A phenylalanine on a loop, with a tryptophan on a nearby strand, marks the site where a nanobody meets its target, the ESX secretion-associated protein EspG from Nocardia.

Target sequence: MSESWALTDLEFKVLCDEYRQGEVPDPFTFTSRTRMADDYAFEVSETRRAMRTRFGGELGGFGGALAKPDIVVTLQAWDDQDFDNPKARTRAYAIRQRARGFVVTQRPGETMDHSGGFDIVGCDPRALADTVLGLVPFARAGRLPDMPIPDPAVVTDRGHGPGLSFISDNDDDYSSAYTATFLNTPATGTGYVQVTQGRSKFGPRGIVEMGLLWRDLPDDGRYVIPLGQPEPSATAMGTKRMIEWVDEQVAVVVARLDRNMETEE

Starting nanobody: EVQLVESGGGLVQPGRSLTLSCAASGFTFVISFLGWYRQAPGKQRELVAAIILKLKSYADSVKGRFTISRDNAKNSIYLQMNSLRPEDTALYYCARLRFSYSGNEALYWGQGTQVTVSS

Modelled complex:
């Protein structure tokens, strides 16, 4: 698929008004540049009218996908040396709906809270992982062994309250020494990728979400930390394995949707 | 169970300093995206400062005056507020954020701690 659309920030917000009840999805940002509420309402109305003429209402089916995604893949990445610079930040939101795939990226605005617009690209739904992770620099897996990350919830299970962390003075814990060094080493790049089930007939409790936070260490490589798991470890994992990992999570969600017929909603 | 408990609010004179604390539990603190929000009377909540790992970010209105920090051993974040002004008067909330430092909803909130700056 080669279809693509470049939208202004307000055009994309209008789509979110129409298809997402006004909510701009994570990891995107939107801040109106219009001070007066009446002026804003007029700009929205005019933008909506113009979009109907220009796009015919659905942008190759994107509106429906935005309203009722089967699978969402989100990514945000930043340059650790330039954390507050909007131009050094990547924000992507990808959708799979049935046989359609879309990847949306935000162009930077003047601040972290503003958008310079959004680019929508249609793609093969089987290529979401490759497309989304292709938006950030390639990285090889790092060279250090698995490093456990302290989890106060697990420590709380052993005691009467939070009191210990991996930062304690326990010199007998070899992995704690690597972990402390890892967490305190300045990264060159950091980001996350998440795979989210789009809807469930069981409501929010039926939604599964899996994710990785990554850190690129200088003169080493990339490490990932699973999100939302007890007792996570940082594990060496490069771009190619991350793409496979995301594809595997997408397959898990597809299997859940097929079992429950969620995709027919 | 996620818990965020703020403390350290109070009444202070303009130009003085105050340190807020937030004790966190029920999630993997070290890799979490955390922040401070504030809500002045009649206004919407606004993000004041955020922290993930070693990276910090601030609202323009507080840059140079406020500092966010974390203590992984105590599962706590702090907001050091210097050169306080009457417009800093607000209810301050500790929050756990999704992995976006701006434009994102907080996943969990504390109950808040009041900061009042007046003569």
């Amino acid at each position: 698929m080669s279809e693509s659309w470049a939208l202004t920030d307000l055009e994309f917000k209008v789509l979110c008004d129409e298809y997402r009840q006004g909510e701009v999805p994570d990891p995107f940002t939107f801040t109106s540049r219009t001070r007066m509420a009446d002026d804003y309402a007029f700009e929205v109305s005019e933008t909506r009218r113009a979009m109907r003429t220009r796009f015919g209402g659905e942008l190759g089916g994107f509106g429906g996908a935005l309203a009722k995604p089967d699978i969402v893949v989100t990514l945000q990445a930043w340059d650790d040396q330039d954390f507050d610079n909007p131009k050094a930040r990547t924000r992507a939101y990808a959708i799979r709906q049935r046989a359609r795939g879309f990847v949306v990226t935000q162009r930077p605005g003047e601040t972290m809270d503003h958008s310079g617009g959004f680019d929508i690209v249609g793609c093969d739904p089987r290529a979401l992982a490759d497309t989304v992770l292709g938006l950030v620099p390639f990285a090889r897996a790092g060279r250090l062994p698995d490093m456990p990350i302290p989890d106060p919830a697990v420590v709380t299970d052993r005691g009467h309250g939070p009191g210990l962390s991996f930062i304690s003075d326990n010199d007998d814990d070899y992995s704690s020494a690597y972990t402390a060094t890892f967490l305190n080493t300045p990264a060159t790049g950091t980001g996350y990728v998440q795979v989210t089930q789009g809807r469930s007939k069981f409501g929010p409790r039926g939604i599964v979400e899996m994710g990785l936070l990554w850190r690129d260490l200088p003169d080493d490589g990339r490490y990932v930390i699973p999100l939302g798991q007890p007792e996570p470890s940082a594990t060496a994992m490069g771009t190619k394995r991350m793409i496979e990992w995301v594809d595997e999570q997408v397959a898990v969600v597809v299997a859940r949707l097929d079992r429950n017929m969620e995709t027919e909603e | 169970e996620v818990q965020l408990v703020e403390s350290g609010g109070g009444l202070v004179q303009p130009g003085r300093s105050l340190t807020l604390s937030c004790a966190a539990s029920g999630f993997t603190f070290v890799i979490s995206f955390l922040g401070w929000y504030r809500q002045a009377p009649g206004k919407q909540r606004e993000l004041v400062a955020a922290i993930i790992l070693k990276l910090k970010s601030y609202a323009d209105s507080v840059k140079g005056r406020f500092t966010i920090s974390r203590d992984n051993a105590k599962n706590s974040i702090y907001l050091q507020m210097n050169s306080l002004r009457p417009e800093d008067t607000a209810l301050y909330y500790c929050a756990r954020l999704r992995f976006s430092y701006s434009g994102n909803e907080a996943l969990y909130w504390g109950q808040g701690t009041q900061v009042t700056v007046s003569s």

Every structure here is predicted, and every binding outcome is inferred from those structures, never measured. Each trial alters the incumbent, the best design so far.

## Trial 1

Binder Gly103, in CDR3, only grazes target Thr29 and Asp113. Is G103R better, worse or a tie?

Better, by prediction, and it becomes the incumbent. The arginine forms a salt bridge with Asp113, the likely source of the gain. Binder Ser100 also gains a hydrogen bond to target Asp26.

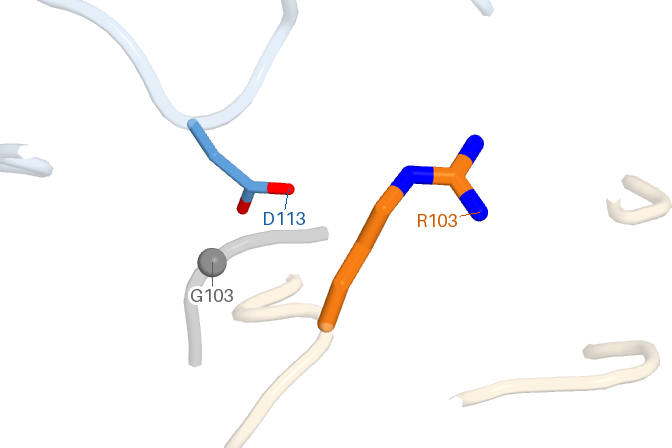
G103R beside target Asp113, with the old residue gray, the new orange and the target blue. Dashes in these pictures mark polar contacts in a single prediction; a bond that most other predictions lack is treated as absent in the text.

## Trial 2

Binder Val30 touches target Ile149, Pro150 and Leu183; binder Leu55 covers target Trp78, Asp80 and Phe83; binder Ser57 meets target Phe83 and Asp84. Would V30T/L55S/S57T mature affinity?

No, predicted affinity erodes. Thr30 and Ser55 add hydrogen bonds and Thr57 keeps serine's contacts, but position 55 loses Trp78. Polar groups may poorly replace hydrophobic packing here.

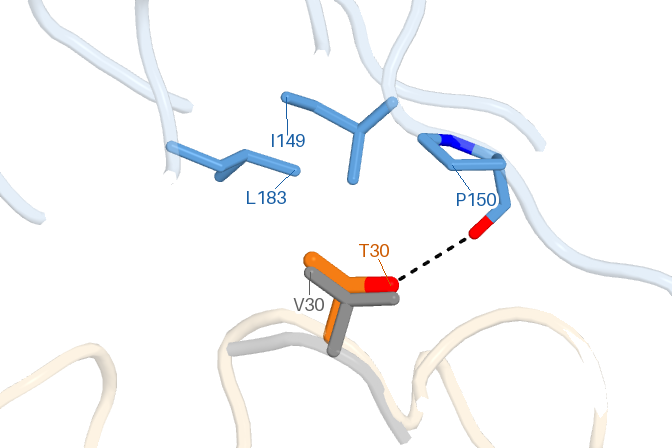
V30T beside target Ile149, Pro150 and Leu183.

## Trial 3

Binder Ser102 has no consistent partner on the target. What would you expect S102H to do to binding?

Probably nothing: the prediction is about level, and the incumbent stays. The nanobody shifts, and histidine merely brushes target Asp113, apparently adding little.

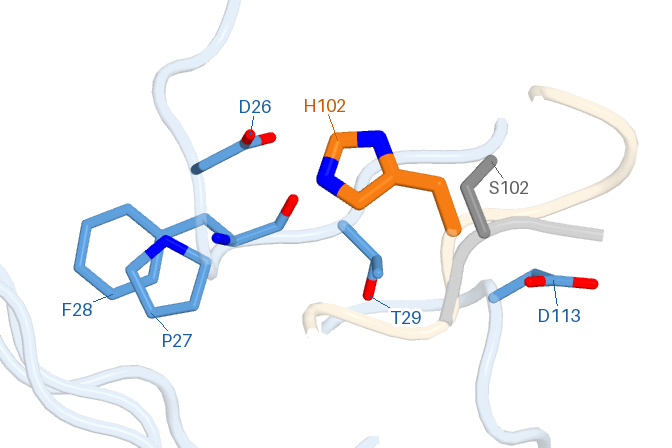
S102H near target Asp26, Thr29 and Asp113.

## Trial 4

Binder Phe27 skims target Asp151 and Pro152, binder Ile31 rests against target Leu213 and Ile225, and binder Arg98 pairs with target Asp26. Would F27M/I31G/R98Y be a gain or a loss?

A large predicted loss. The variant cannot be placed reliably, so its contacts are unknown. Removing both a hydrophobic side chain and a salt bridge is a plausible cause.

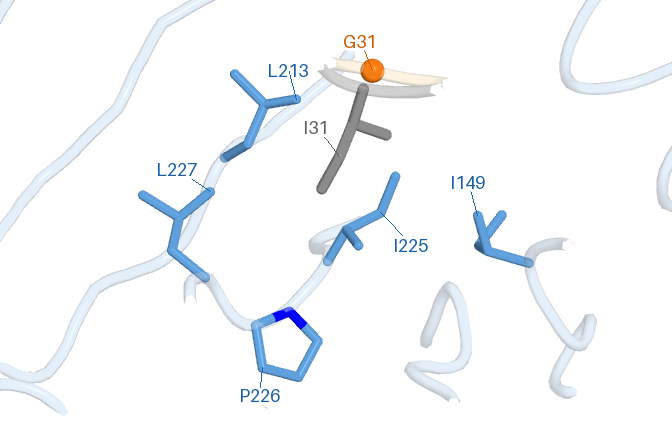
I31G overlaid on the incumbent's pose, near target Ile149, Leu213 and Ile225.

## Trial 5

Binder Ile52 and Leu55 both lean on target Trp78, while binder Arg103 pairs with target Asp113. Is binding lost with I52L/L55D/R103G?

Yes, predicted binding declines sharply, and no trustworthy arrangement emerges. Glycine cannot make the salt bridge, and Asp55 would bring negative charge near target Asp80; either could contribute.

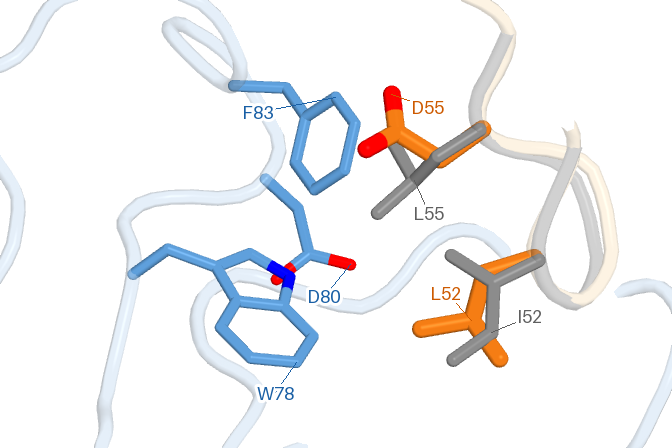
L55D and I52L overlaid on the incumbent's pose, near target Trp78, Asp80 and Phe83.

## Trial 6

Binder Ser57, in CDR2, touches target Phe83 and hydrogen-bonds to target Asp84. Does S57Y rank better, worse or level?

Far worse, as modelled. Tyrosine lies against Asp84, without the hydrogen bond or the Phe83 contact. Its ring is probably too bulky to sit as serine does against this loop.

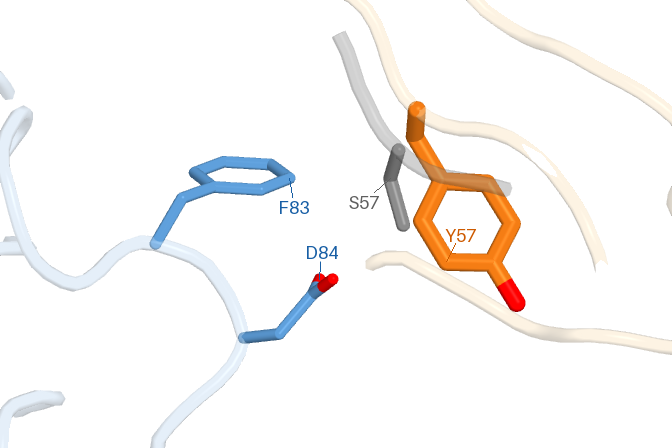
S57Y beside target Phe83 and Asp84.

## Trial 7

Binder Leu55 covers target Trp78, Asp80 and Phe83, and binder Arg103 holds target Asp113. Would L55K/R103K count as affinity maturation?

No, computed affinity falls steeply. The nanobody moves; Lys55 bonds to the Asp80 backbone but leaves Trp78, and Lys103 hardly reaches Asp113. Positive charge alone may not replace arginine, though the two substitutions' effects cannot be separated.

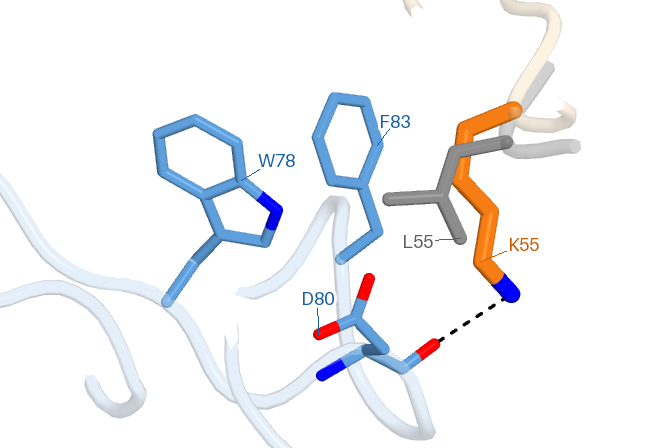
L55K beside target Trp78, Asp80 and Phe83.

## Trial 8

Binder Lys54 hydrogen-bonds to target Asn184, binder Lys56 grazes target Phe83 and Asp84, and binder Tyr101 touches target Met112. What should K54R/K56T/Y101M do to binding strength?

It is expected to strengthen binding, and all three substitutions join the incumbent. Arg54 bonds to the Asn184 backbone and reaches target Pro186, Met101 settles on Phe83, and binder Phe33 meets target Trp78. Fuller coverage of the aromatic pair may help, but no substitution earns sole credit.

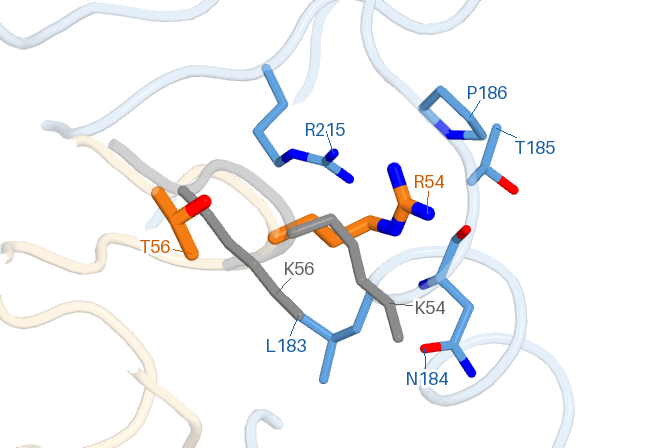
K54R and K56T, with target Leu183, Asn184 and Pro186.

## Trial 9

Binder Phe33 touches target Trp78, while binder Ser57 and Arg103 bond to target Asp84 and Asp113, respectively. Is F33L/S57A/R103A a gain or a loss?

A predicted loss. Leu33 leaves Trp78, Ala57 keeps contact without the hydrogen bond, and Ala103 holds Asp113 only by a backbone hydrogen bond. Given trial 1, the missing salt bridge is a likely contributor.

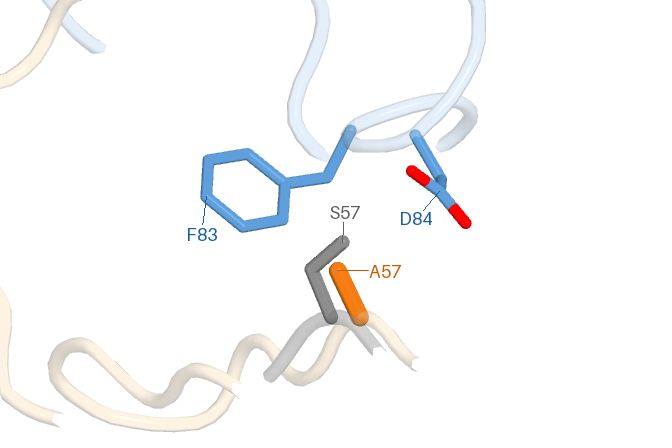
S57A beside target Phe83 and Asp84.

## Trial 10

Binder Phe33, in CDR1, rests on target Trp78. Is binding lost with F33V alone?

No, predicted binding is roughly preserved, and the incumbent stands. Valine makes no lasting contact, and binder Ser57 loses its partners, but binder Thr28 gains a hydrogen bond to target Asp151. The ring seems dispensable, perhaps because other contacts compensate.

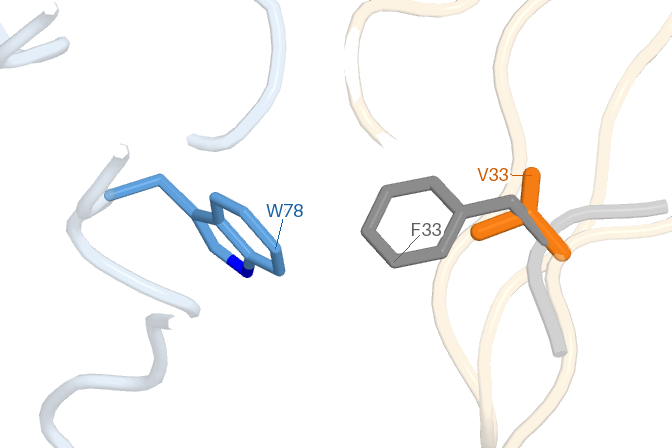
F33V near target Trp78.

## Trial 11

Binder Phe99 lies against target Tyr192, Gln194 and Leu227, and its backbone bonds to target Gln76. Is F99G better, worse or a tie?

A predicted tie, leaving the incumbent unchanged. Glycine gives up the packing, but its backbone bonds to both Gln76 and target Asp26, which may offset the missing ring.

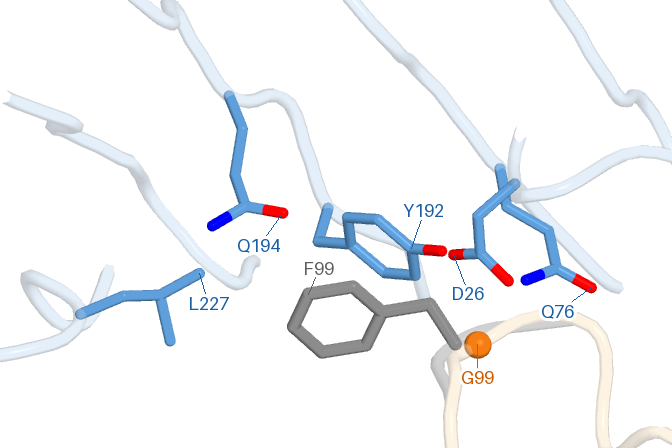
F99G among target Asp26, Gln76, Tyr192, Gln194 and Leu227.

## Trial 12

Binder Leu53 touches target Arg215, and binder Phe99 still meets target Gln76, Tyr192, Gln194 and Leu227. Would L53I/F99L mature affinity?

Yes, modelled affinity improves, making this the incumbent. Ile53 keeps Arg215 and adds target Leu183, while Leu99 retains only Tyr192 and Gln194. Binder Thr28 and Phe33 pick up target Asp151 and Leu213, respectively. The reshaped hydrophobic side chains may seat the loops better, though neither is tested alone.

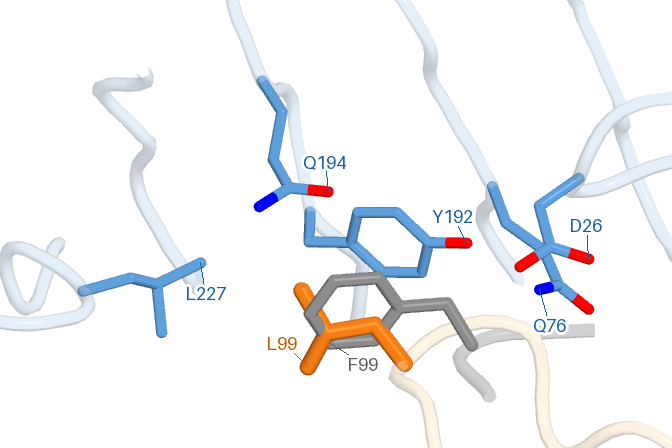
F99L among target Gln76, Tyr192, Gln194 and Leu227.

## Trial 13

Binder Phe29 makes no regular target contact, and binder Leu55 sits on target Trp78 and Phe83. What do you expect from F29M/L55W?

Much weaker binding is predicted. Met29 stays unengaged, while Trp55 loses both aromatic partners and only skims target Asp80 and Arg215 as the nanobody repositions. Tryptophan is probably too large, although Met29 could also disturb CDR1.

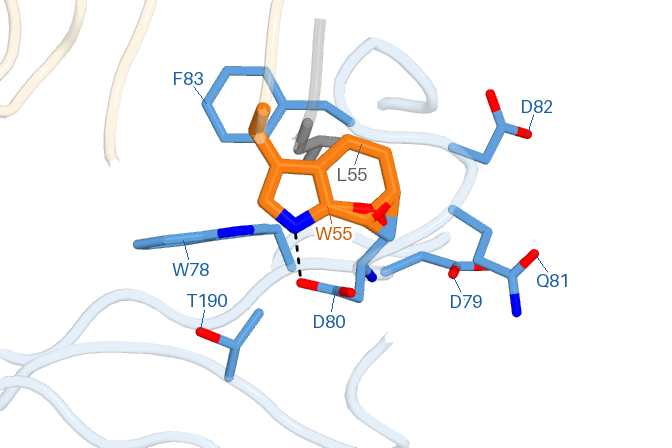
L55W near target Trp78, Asp80 and Phe83.

## Trial 14

Binder Val30 touches target Pro150 and Leu183, and binder Arg54 lies along target Leu183, Asn184 and Pro186. Would V30F/R54Y bring a gain or a loss?

A large computed loss. Phe30 meets target Ile149, Leu183 and Ile225, and Tyr54 hydrogen-bonds to Asn184 and the Leu183 backbone, so local contacts do not explain it. The cost may lie elsewhere: binder Thr28 loses target Asp151, and binder Lys63 loses its salt bridge with target Asp84.

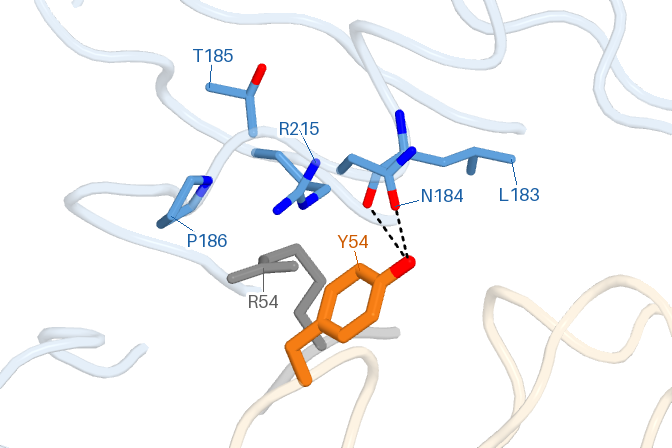
R54Y beside target Leu183, Asn184 and Pro186.

## What the target wants

The best design comes from trial 12 and carries L53I/K54R/K56T/F99L/Y101M/G103R. It is predicted to bind far better than the start, with a confidently modelled interface.

Final nanobody: EVQLVESGGGLVQPGRSLTLSCAASGFTFVISFLGWYRQAPGKQRELVAAIIIRLTSYADSVKGRFTISRDNAKNSIYLQMNSLRPEDTALYYCARLRLSMSRNEALYWGQGTQVTVSS

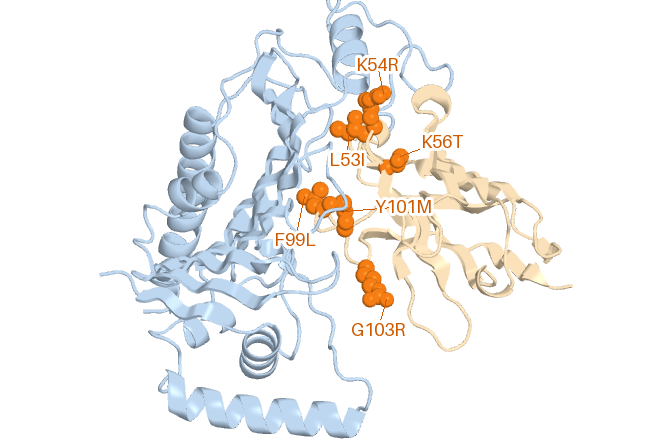
The final complex, with the target pale blue, the binder pale orange and side chains that differ from the start as orange spheres.

The predictions favor a hydrophobic center: binder Leu55 and Met101 on target Trp78 and Phe83, with aliphatic binder residues at 30, 31 and 53 around target Ile149, Leu183 and Ile225. Leucine suits binder position 99, and neither 99 nor 33 appears to need a ring.

Around that center, they favor arginine at binder position 103 for target Asp113, the only gain traced to a single substitution, and a small serine at 57 beside target Asp84. The best design also pairs binder Arg98, Arg54 and Thr28 with target Asp26, Asn184 and Asp151, respectively.

They disfavor tyrosine at binder position 57 and, judging only from combined substitutions, polar, charged or oversized residues at 55, rings at 30 and 54 together, and giving up both Ile31 and Arg98.